The binder covers a patch of helices and loops on Erm, a bacterial 23S ribosomal RNA methyltransferase. This surface mixes prolines, leucines and aromatic rings with polar and charged side chains, and the design facing it is a three-helix minibinder of 67 residues.

Target sequence: MSAYRRTPRDERRRRLGQNFLRPELADRLVADAAFRGGELVVEVCAGPGPITLALARRAVTVVAVEVDPVWARRLRDLVRQVAPARVQVMEADILSLPLPTRPFRAIGSLPFGQTTSILRHLLDNPTVPLERADVVVQWEVARKRAAVPPSTMLSTTWAPWWEFRLGPRIPATGFRPIPRVDAGVLVITRRSRPLLPVAMARRYADFVRAHWPF

Starting binder: MLYETLEEAMEEMNENGFSEEELISVYNFLKKKEKESKKRGDYAETQILSFFIFFISFLLKEKEEEK

In silico complex, binder last:
Amino acid sequence: MSAYRRTPRDERRRRLGQNFLRPELADRLVADAAFRGGELVVEVCAGPGPITLALARRAVTVVAVEVDPVWARRLRDLVRQVAPARVQVMEADILSLPLPTRPFRAIGSLPFGQTTSILRHLLDNPTVPLERADVVVQWEVARKRAAVPPSTMLSTTWAPWWEFRLGPRIPATGFRPIPRVDAGVLVITRRSRPLLPVAMARRYADFVRAHWPF
Amino acid sequence: MLYETLEEAMEEMNENGFSEEELISVYNFLKKKEKESKKRGDYAETQILSFFIFFISFLLKEKEEEK
Repeated sequence: MSAYRRTPRDERRRRLGQNFLRPELADRLVADAAFRGGELVVEVCAGPGPITLALARRAVTVVAVEVDPVWARRLRDLVRQVAPARVQVMEADILSLPLPTRPFRAIGSLPFGQTTSILRHLLDNPTVPLERADVVVQWEVARKRAAVPPSTMLSTTWAPWWEFRLGPRIPATGFRPIPRVDAGVLVITRRSRPLLPVAMARRYADFVRAHWPF
Repeated sequence: MLYETLEEAMEEMNENGFSEEELISVYNFLKKKEKESKKRGDYAETQILSFFIFFISFLLKEKEEEK
């Protein structure tokens, strides 16, 4: 563990406005995700665990991913008290974590500085068996990604395999500390019928990079 | 209709690239979906399907140039 991970990371989080969703809004996010029971859920960027606790009340299996060792340890202690059998806390960087090879759901409140990187990790390879992601991002990012037709190169690249829907706007007062901008829910669902063969994903991505906006 | 055909083609394409026959099959699937989307008035879906058709047409031209 580097010195940046212990001290500078705490200061960076404060300086970068690391913002944690209030419990009542985490409850609403999980309710709107419409889990049926039995799902494997990867929670991205768990932090202090408001979404983790909401998930713990559902009949799902949760892998809660948190890179910060202080938050991961606190969350593990909290989970042990309330839902030790269904929730596992992993101290890991989601960008380096291999994704499940069986069907899974993703959910989380994404750090605003890592939103694009995390979405690429989840979506770039459509052979990954992600069924649906419910993510909280900056409001303008949610709007842009959910635009129909796609309004960005990346959204166009993902369009053959993923549908995007704009969910609720979350006012800045829904977080602690309060961020400078509102957030929004972006709902991303695997198409039941892909619009291009999955095998074409790499060639198609290269084509979009060369020809967008057509 | 052509969707099951596309699934079978995808598995074979992973090893050998895309044959002209497979590309034509995807093209026909997309043209059919584009026509249906246009009838429903779903202009956003129609627009993105047109872009996918452009991609497949580009691959067909590459295939022709390879001989």

All structures and binding effects here are inferred by computation, not observed. Each step mutates the template, meaning the best design so far, and is compared with it.

## Step 1: F29L and F55L

Binder F29 touches target L195, while binder F55, in helix 3, nestles among target L196, M200, R203, Y204 and F207. What happens when both become leucine?

The predicted effect is strongly negative, and the template stays. The model cannot place this variant reliably. Leucine is hydrophobic too, but may leave unfilled some space the rings occupied.

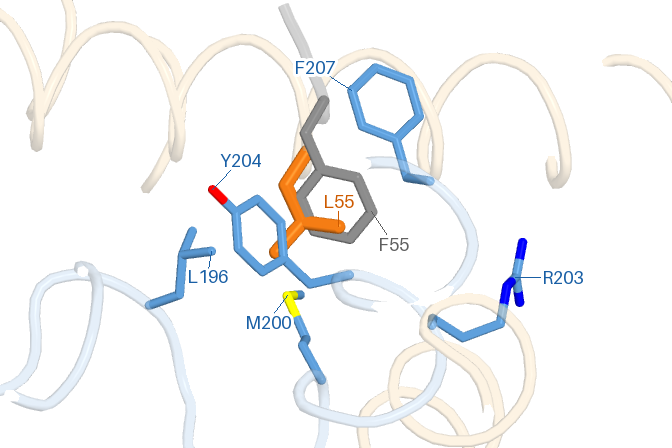
F55L overlaid on the template's pose by target L196, M200, R203, Y204 and F207, with the old side chain gray, the new orange and the target blue. Throughout, dashed lines are the polar contacts of just the one model drawn; some don't hold up in repeat predictions, and the text doesn't count them.

## Step 2: Y3F and E62D

Binder Y3 has no steady partner, and E62 forms a salt bridge with target R203. Do two conservative mutations matter?

The variant is predicted to bind worse and is dropped. F3 remains unengaged, and D62 only grazes R203, suggesting that aspartate is too short for the bridge.

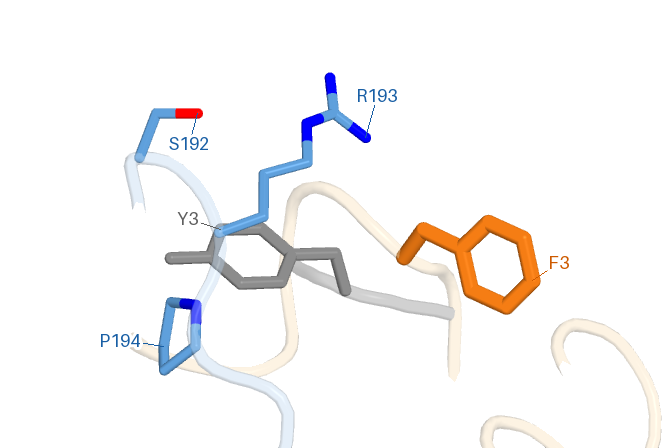
Y3F with target S192, R193 and P194.

## Step 3: E7H and M10N

In binder helix 1, E7 makes no lasting contact, while M10 rests on target P197 and V198. How do histidine and asparagine fare?

They bring a large predicted loss, and neither is kept. Neither new residue holds onto the target; short, polar asparagine probably cannot replace methionine's reach.

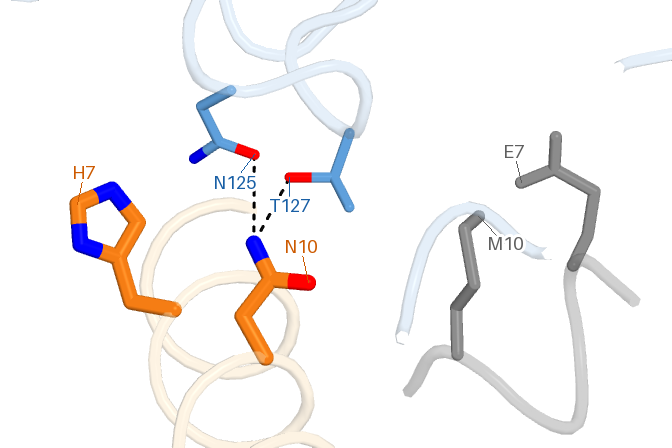
M10N and E7H with target N125 and T127, the old binder overlaid on the new pose.

## Step 4: N14H and L59Q

Binder N14 brushes target A199, and binder L59 lies against target R203. What follows from a ring at the first and an amide at the second?

Binding is much less likely, by the model, so the template stands. No dependable arrangement emerges, leaving no contacts to explain why.

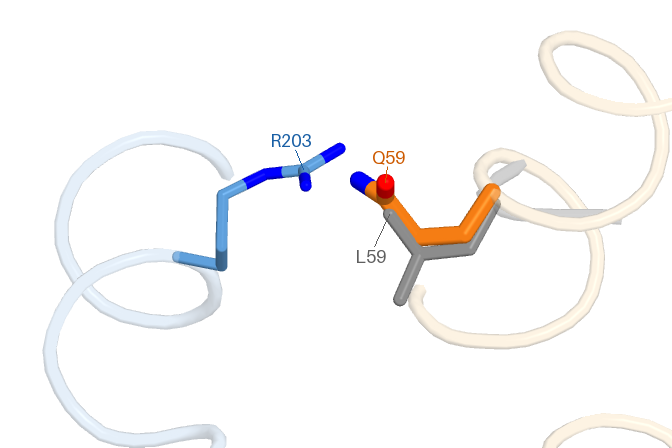
L59Q overlaid on the template's pose by target R203.

## Step 5: Y3F and F55L

Suppose the binder's unengaged Y3 becomes phenylalanine while F55, seated between target L196, F207 and their neighbours, becomes leucine. What would you expect?

This pair is predicted to bind far worse and is discarded. Its placement is uncertain even with F29 intact, so suspicion falls on F55L, although that mutation is not tested alone.

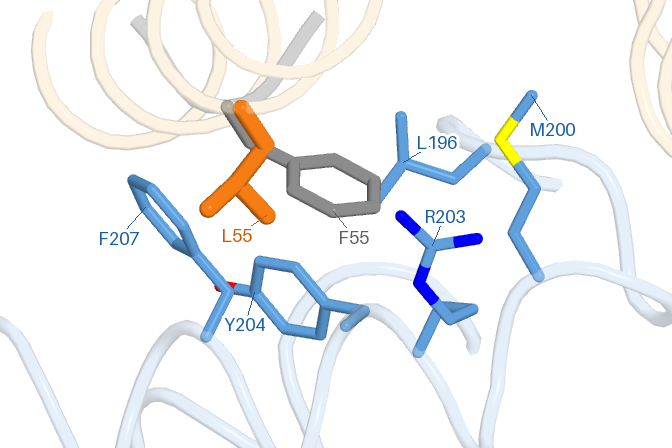
F55L superimposed on the template's pose among target L196, M200, Y204 and F207.

## Step 6: F55E and E62L

Binder F55 and E62 both meet target R203, one through packing and the other through charge. What if the acid sits at 55 and a leucine at 62?

A large predicted loss rules out the exchange, and no trustworthy complex results. Glutamate would probably bury a charge among hydrophobic neighbours, while leucine cannot form the salt bridge.

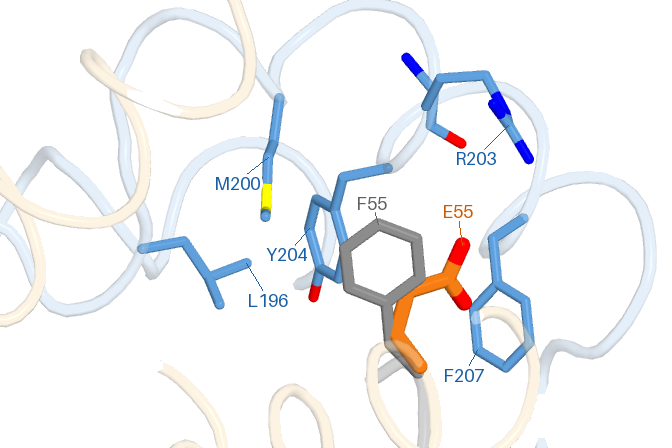
F55E overlaid on the template's pose by target L196, M200, R203, Y204 and F207.

## Step 7: M10Y and I56Y

Binder M10 contacts target P197 and V198, and binder I56 contacts target L196 and M200. How does tyrosine do at both positions?

The predicted effect is sharply negative, and both are set aside. The model settles on no clear binding mode, perhaps because the bulky rings crowd the interface.

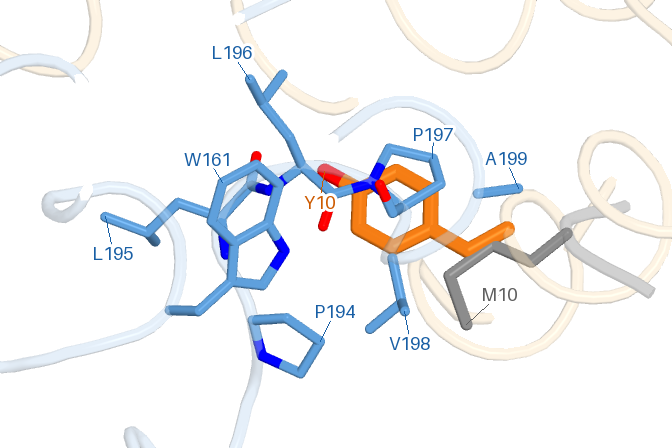
M10Y overlaid on the template's pose by target W161 and P194 through A199.

## Step 8: F54M and F55L

Binder F54 lies against target F207, H211 and F214, and its neighbour F55 shares F207. What comes of making both nonaromatic?

By the model, this variant is far less likely to bind, and the template remains. Its position on the target is unresolved. Every pairing with F55L has fared alike, suggesting that this site needs the ring.

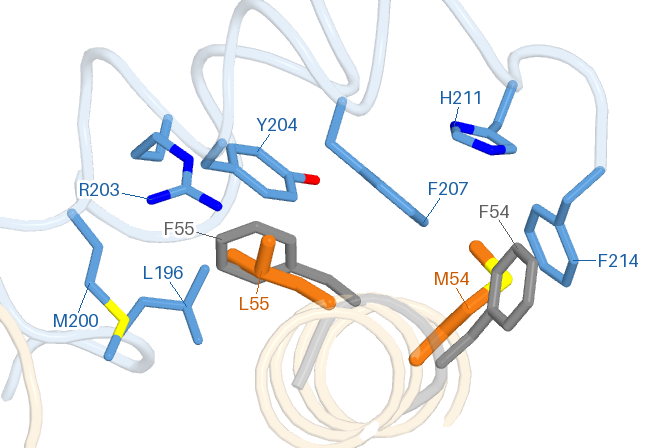
F55L and F54M overlaid on the template's pose by target M200, Y204, F207, H211 and F214.

## Step 9: F51W and F58S

Binder F51 touches target T156, Y204, F207, V208 and F214, while binder F58 touches F207 and H211. What if the first grows and the second shrinks?

The result is a predicted loss, so neither carries forward. W51 reaches target H211 and W212 but leaves Y204, and S58 keeps only F207. An oversized ring at 51 or a missing one at 58 could be responsible.

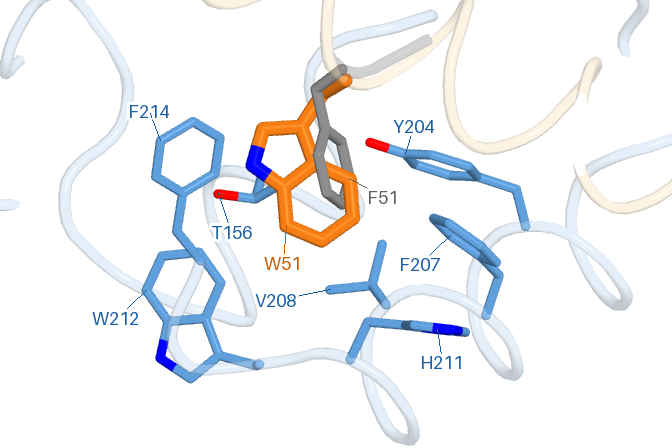
F51W among target T156, Y204, F207, H211, W212 and F214.

## Step 10: Y3M and M10Q

In helix 1, binder Y3 lacks a steady contact and M10 sits on target P197 and V198. How do methionine at 3 and glutamine at 10 compare?

The pair is predicted to bind better and becomes the template. M3 meets target T101, and Q10 lies against target A199. Flexible methionine may reach where rings do not, and glutamine is longer than asparagine yet slimmer than tyrosine. The credit cannot be divided between them.

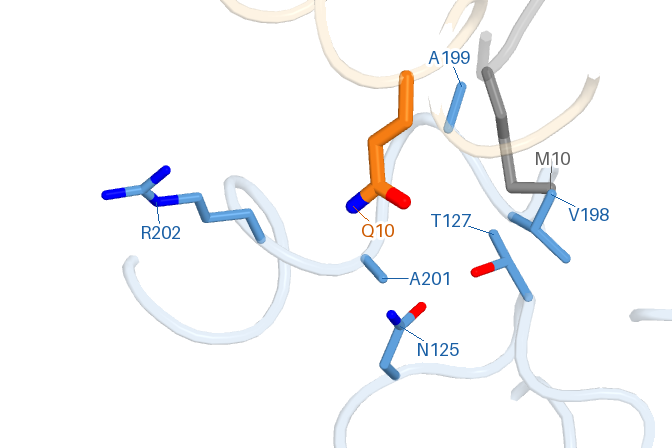
M10Q with target T127, V198, A199 and R202, the old binder overlaid on the new pose.

## Step 11: E7D and F54K

Binder E7 has no regular partner, whereas F54 covers target F207, H211 and F214. What do a shorter acid and a lysine change?

Predicted binding is about the same, so the template is retained. D7 stays free and K54 keeps only F207. Elsewhere, binder Q10 and M13 gain target P197, M13 also gains target M200, and binder L59 leaves target R203. These shifts may offset one another.

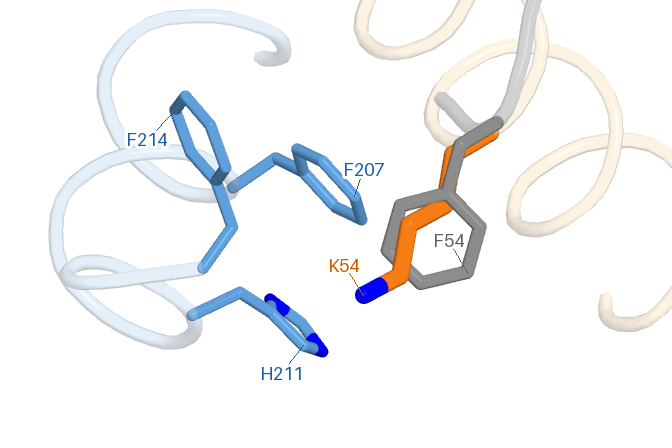
F54K with target F207, H211 and F214.

## Step 12: L23S and Q47L

Binder L23, in helix 2, skims target M200, and Q47, in helix 3, rests on target P149. What if the first turns polar and the second hydrophobic?

The predicted loss is large, and both are rejected. No reliable complex is available to inspect, though serine might loosen the binder's own helical packing.

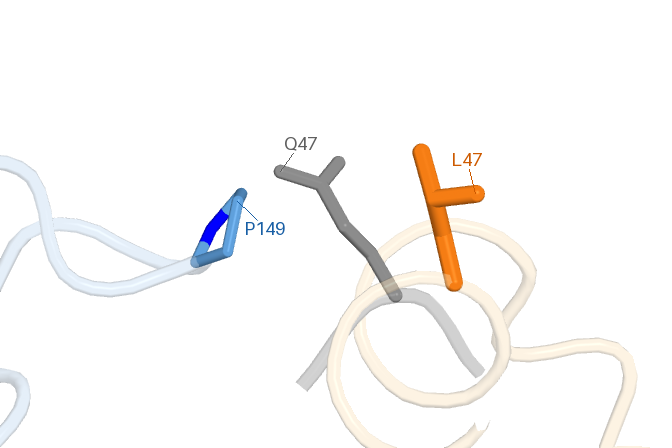
Q47L overlaid on the template's pose by target P149.

## Step 13: E7F and L30F

Binder E7 is unengaged, and L30 only just reaches target L195 and L196. What does phenylalanine do at each?

The variant is predicted to bind much worse and is not kept. F7 meets target P194, L196 and P197, and F30 meets L196. However, binder V26 loses P197, and binder F29 and K33 lose L195. The added rings seem to displace helix 2, so new contacts can come at the price of existing ones.

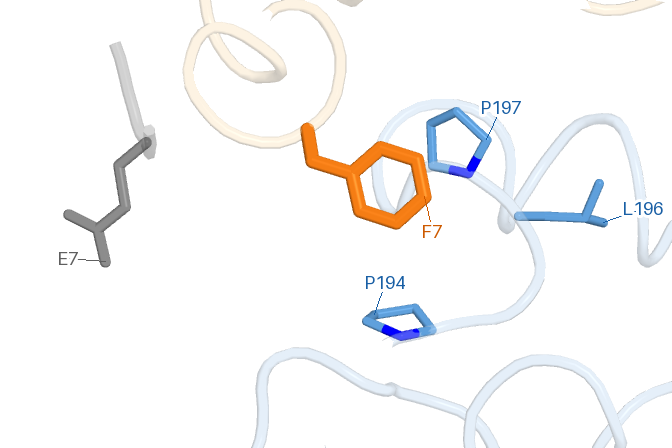
E7F with target P194, L196 and P197, the old binder overlaid on the new pose.

## Step 14: L6V and F51I

Binder L6 now touches target T127, and binder F51 sits among target T156, Y204, F207, V208 and F214. How do smaller, branched side chains fare?

The predicted effect is positive, and both mutations enter the template. V6 keeps T127, while I51 retains just T156 and F214. The contacts alone do not explain the gain. Less bulk at 51 may help helix 3 settle, consistent with the tryptophan result, but L6V could equally contribute.

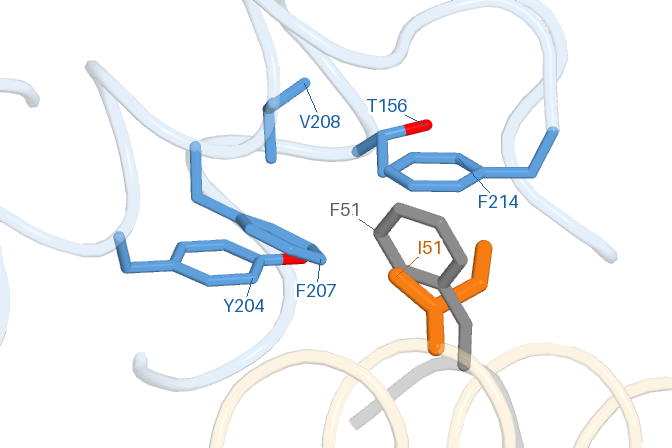
F51I among target T156, Y204, F207, V208 and F214.

## Step 15: V26M and I48M

Binder V26 leans on target P197, and binder I48 on target P150 and A159. What happens with methionine in both places?

The model makes binding less likely, so the template holds. M26 adds target M200, but M48 loses P150. Binder F18 trades target R203 for P197, and binder F29 leaves target L195. Compact side chains may fit these prolines more snugly.

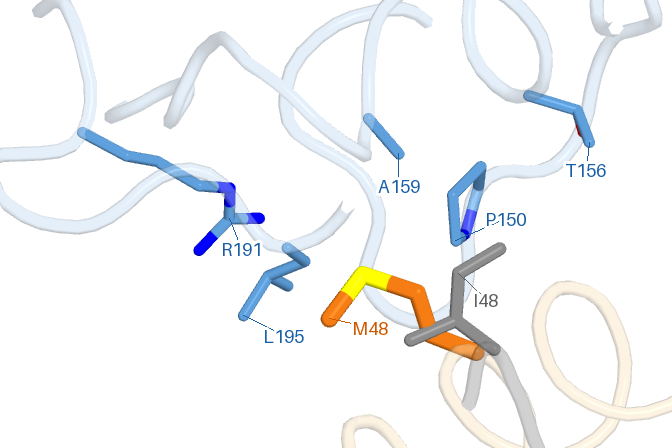
I48M with target P150, T156, A159, R191 and L195.

## Step 16: E7D and F54K

Binder E7 is still free, and F54 still meets target F207, H211 and F214. How does this pair of mutations behave alongside V6 and I51?

The predicted effect is roughly neutral, and the template is unchanged. D7 finds no partner and K54 scarcely reaches F207, which suggests that the packing at 54 is dispensable.

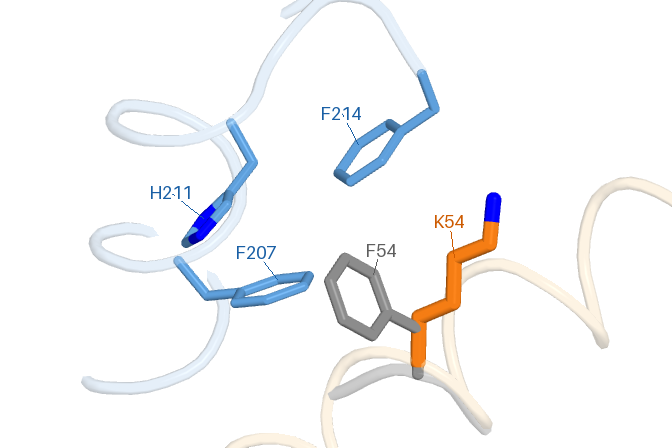
F54K beside target F207, H211 and F214.

## What the target asks of a binder

The best design comes from step 14. It carries Y3M, L6V, M10Q and F51I, and is predicted to bind far better than the start, with a confidently modelled interface.

Final binder: MLMETVEEAQEEMNENGFSEEELISVYNFLKKKEKESKKRGDYAETQILSIFIFFISFLLKEKEEEK

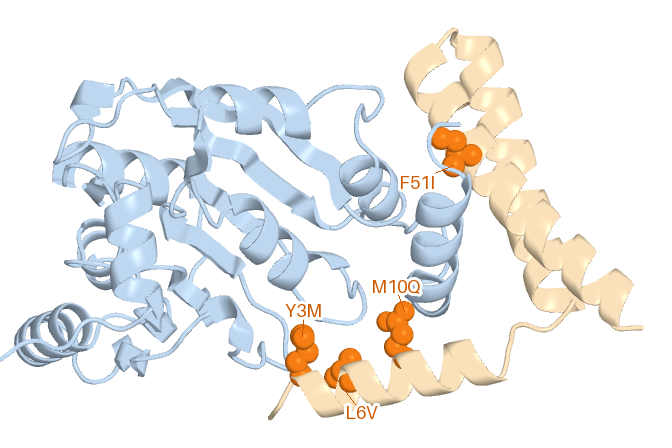
The final complex, with the target pale blue, the binder pale orange and side chains that differ from the start as orange spheres.

Binder helix 3 carries most of the interface. The predictions favor phenylalanine at 55, against target L196, M200, Y204 and F207, with compact hydrophobic residues at 48, 51 and 56. They also favor keeping the ring at 58 and a glutamate at 62 that reaches target R203. Binder F52 packs broadly but is untested, while 54 tolerates lysine.

In helix 2, the favored design keeps V26 on target P197, and F29 and K33 on target L195. In helix 1 it has flexible M3, now on target P98, small V6 on target T127, and Q10, which is not among the final steady contacts.

Because the mutations come in pairs, these preferences are inferences. With that caution, the predictions argue against leucine or an acid at 55, a shorter acid at 62, asparagine or tyrosine at 10, and extra rings crowded against the target's loop from P194 to P197.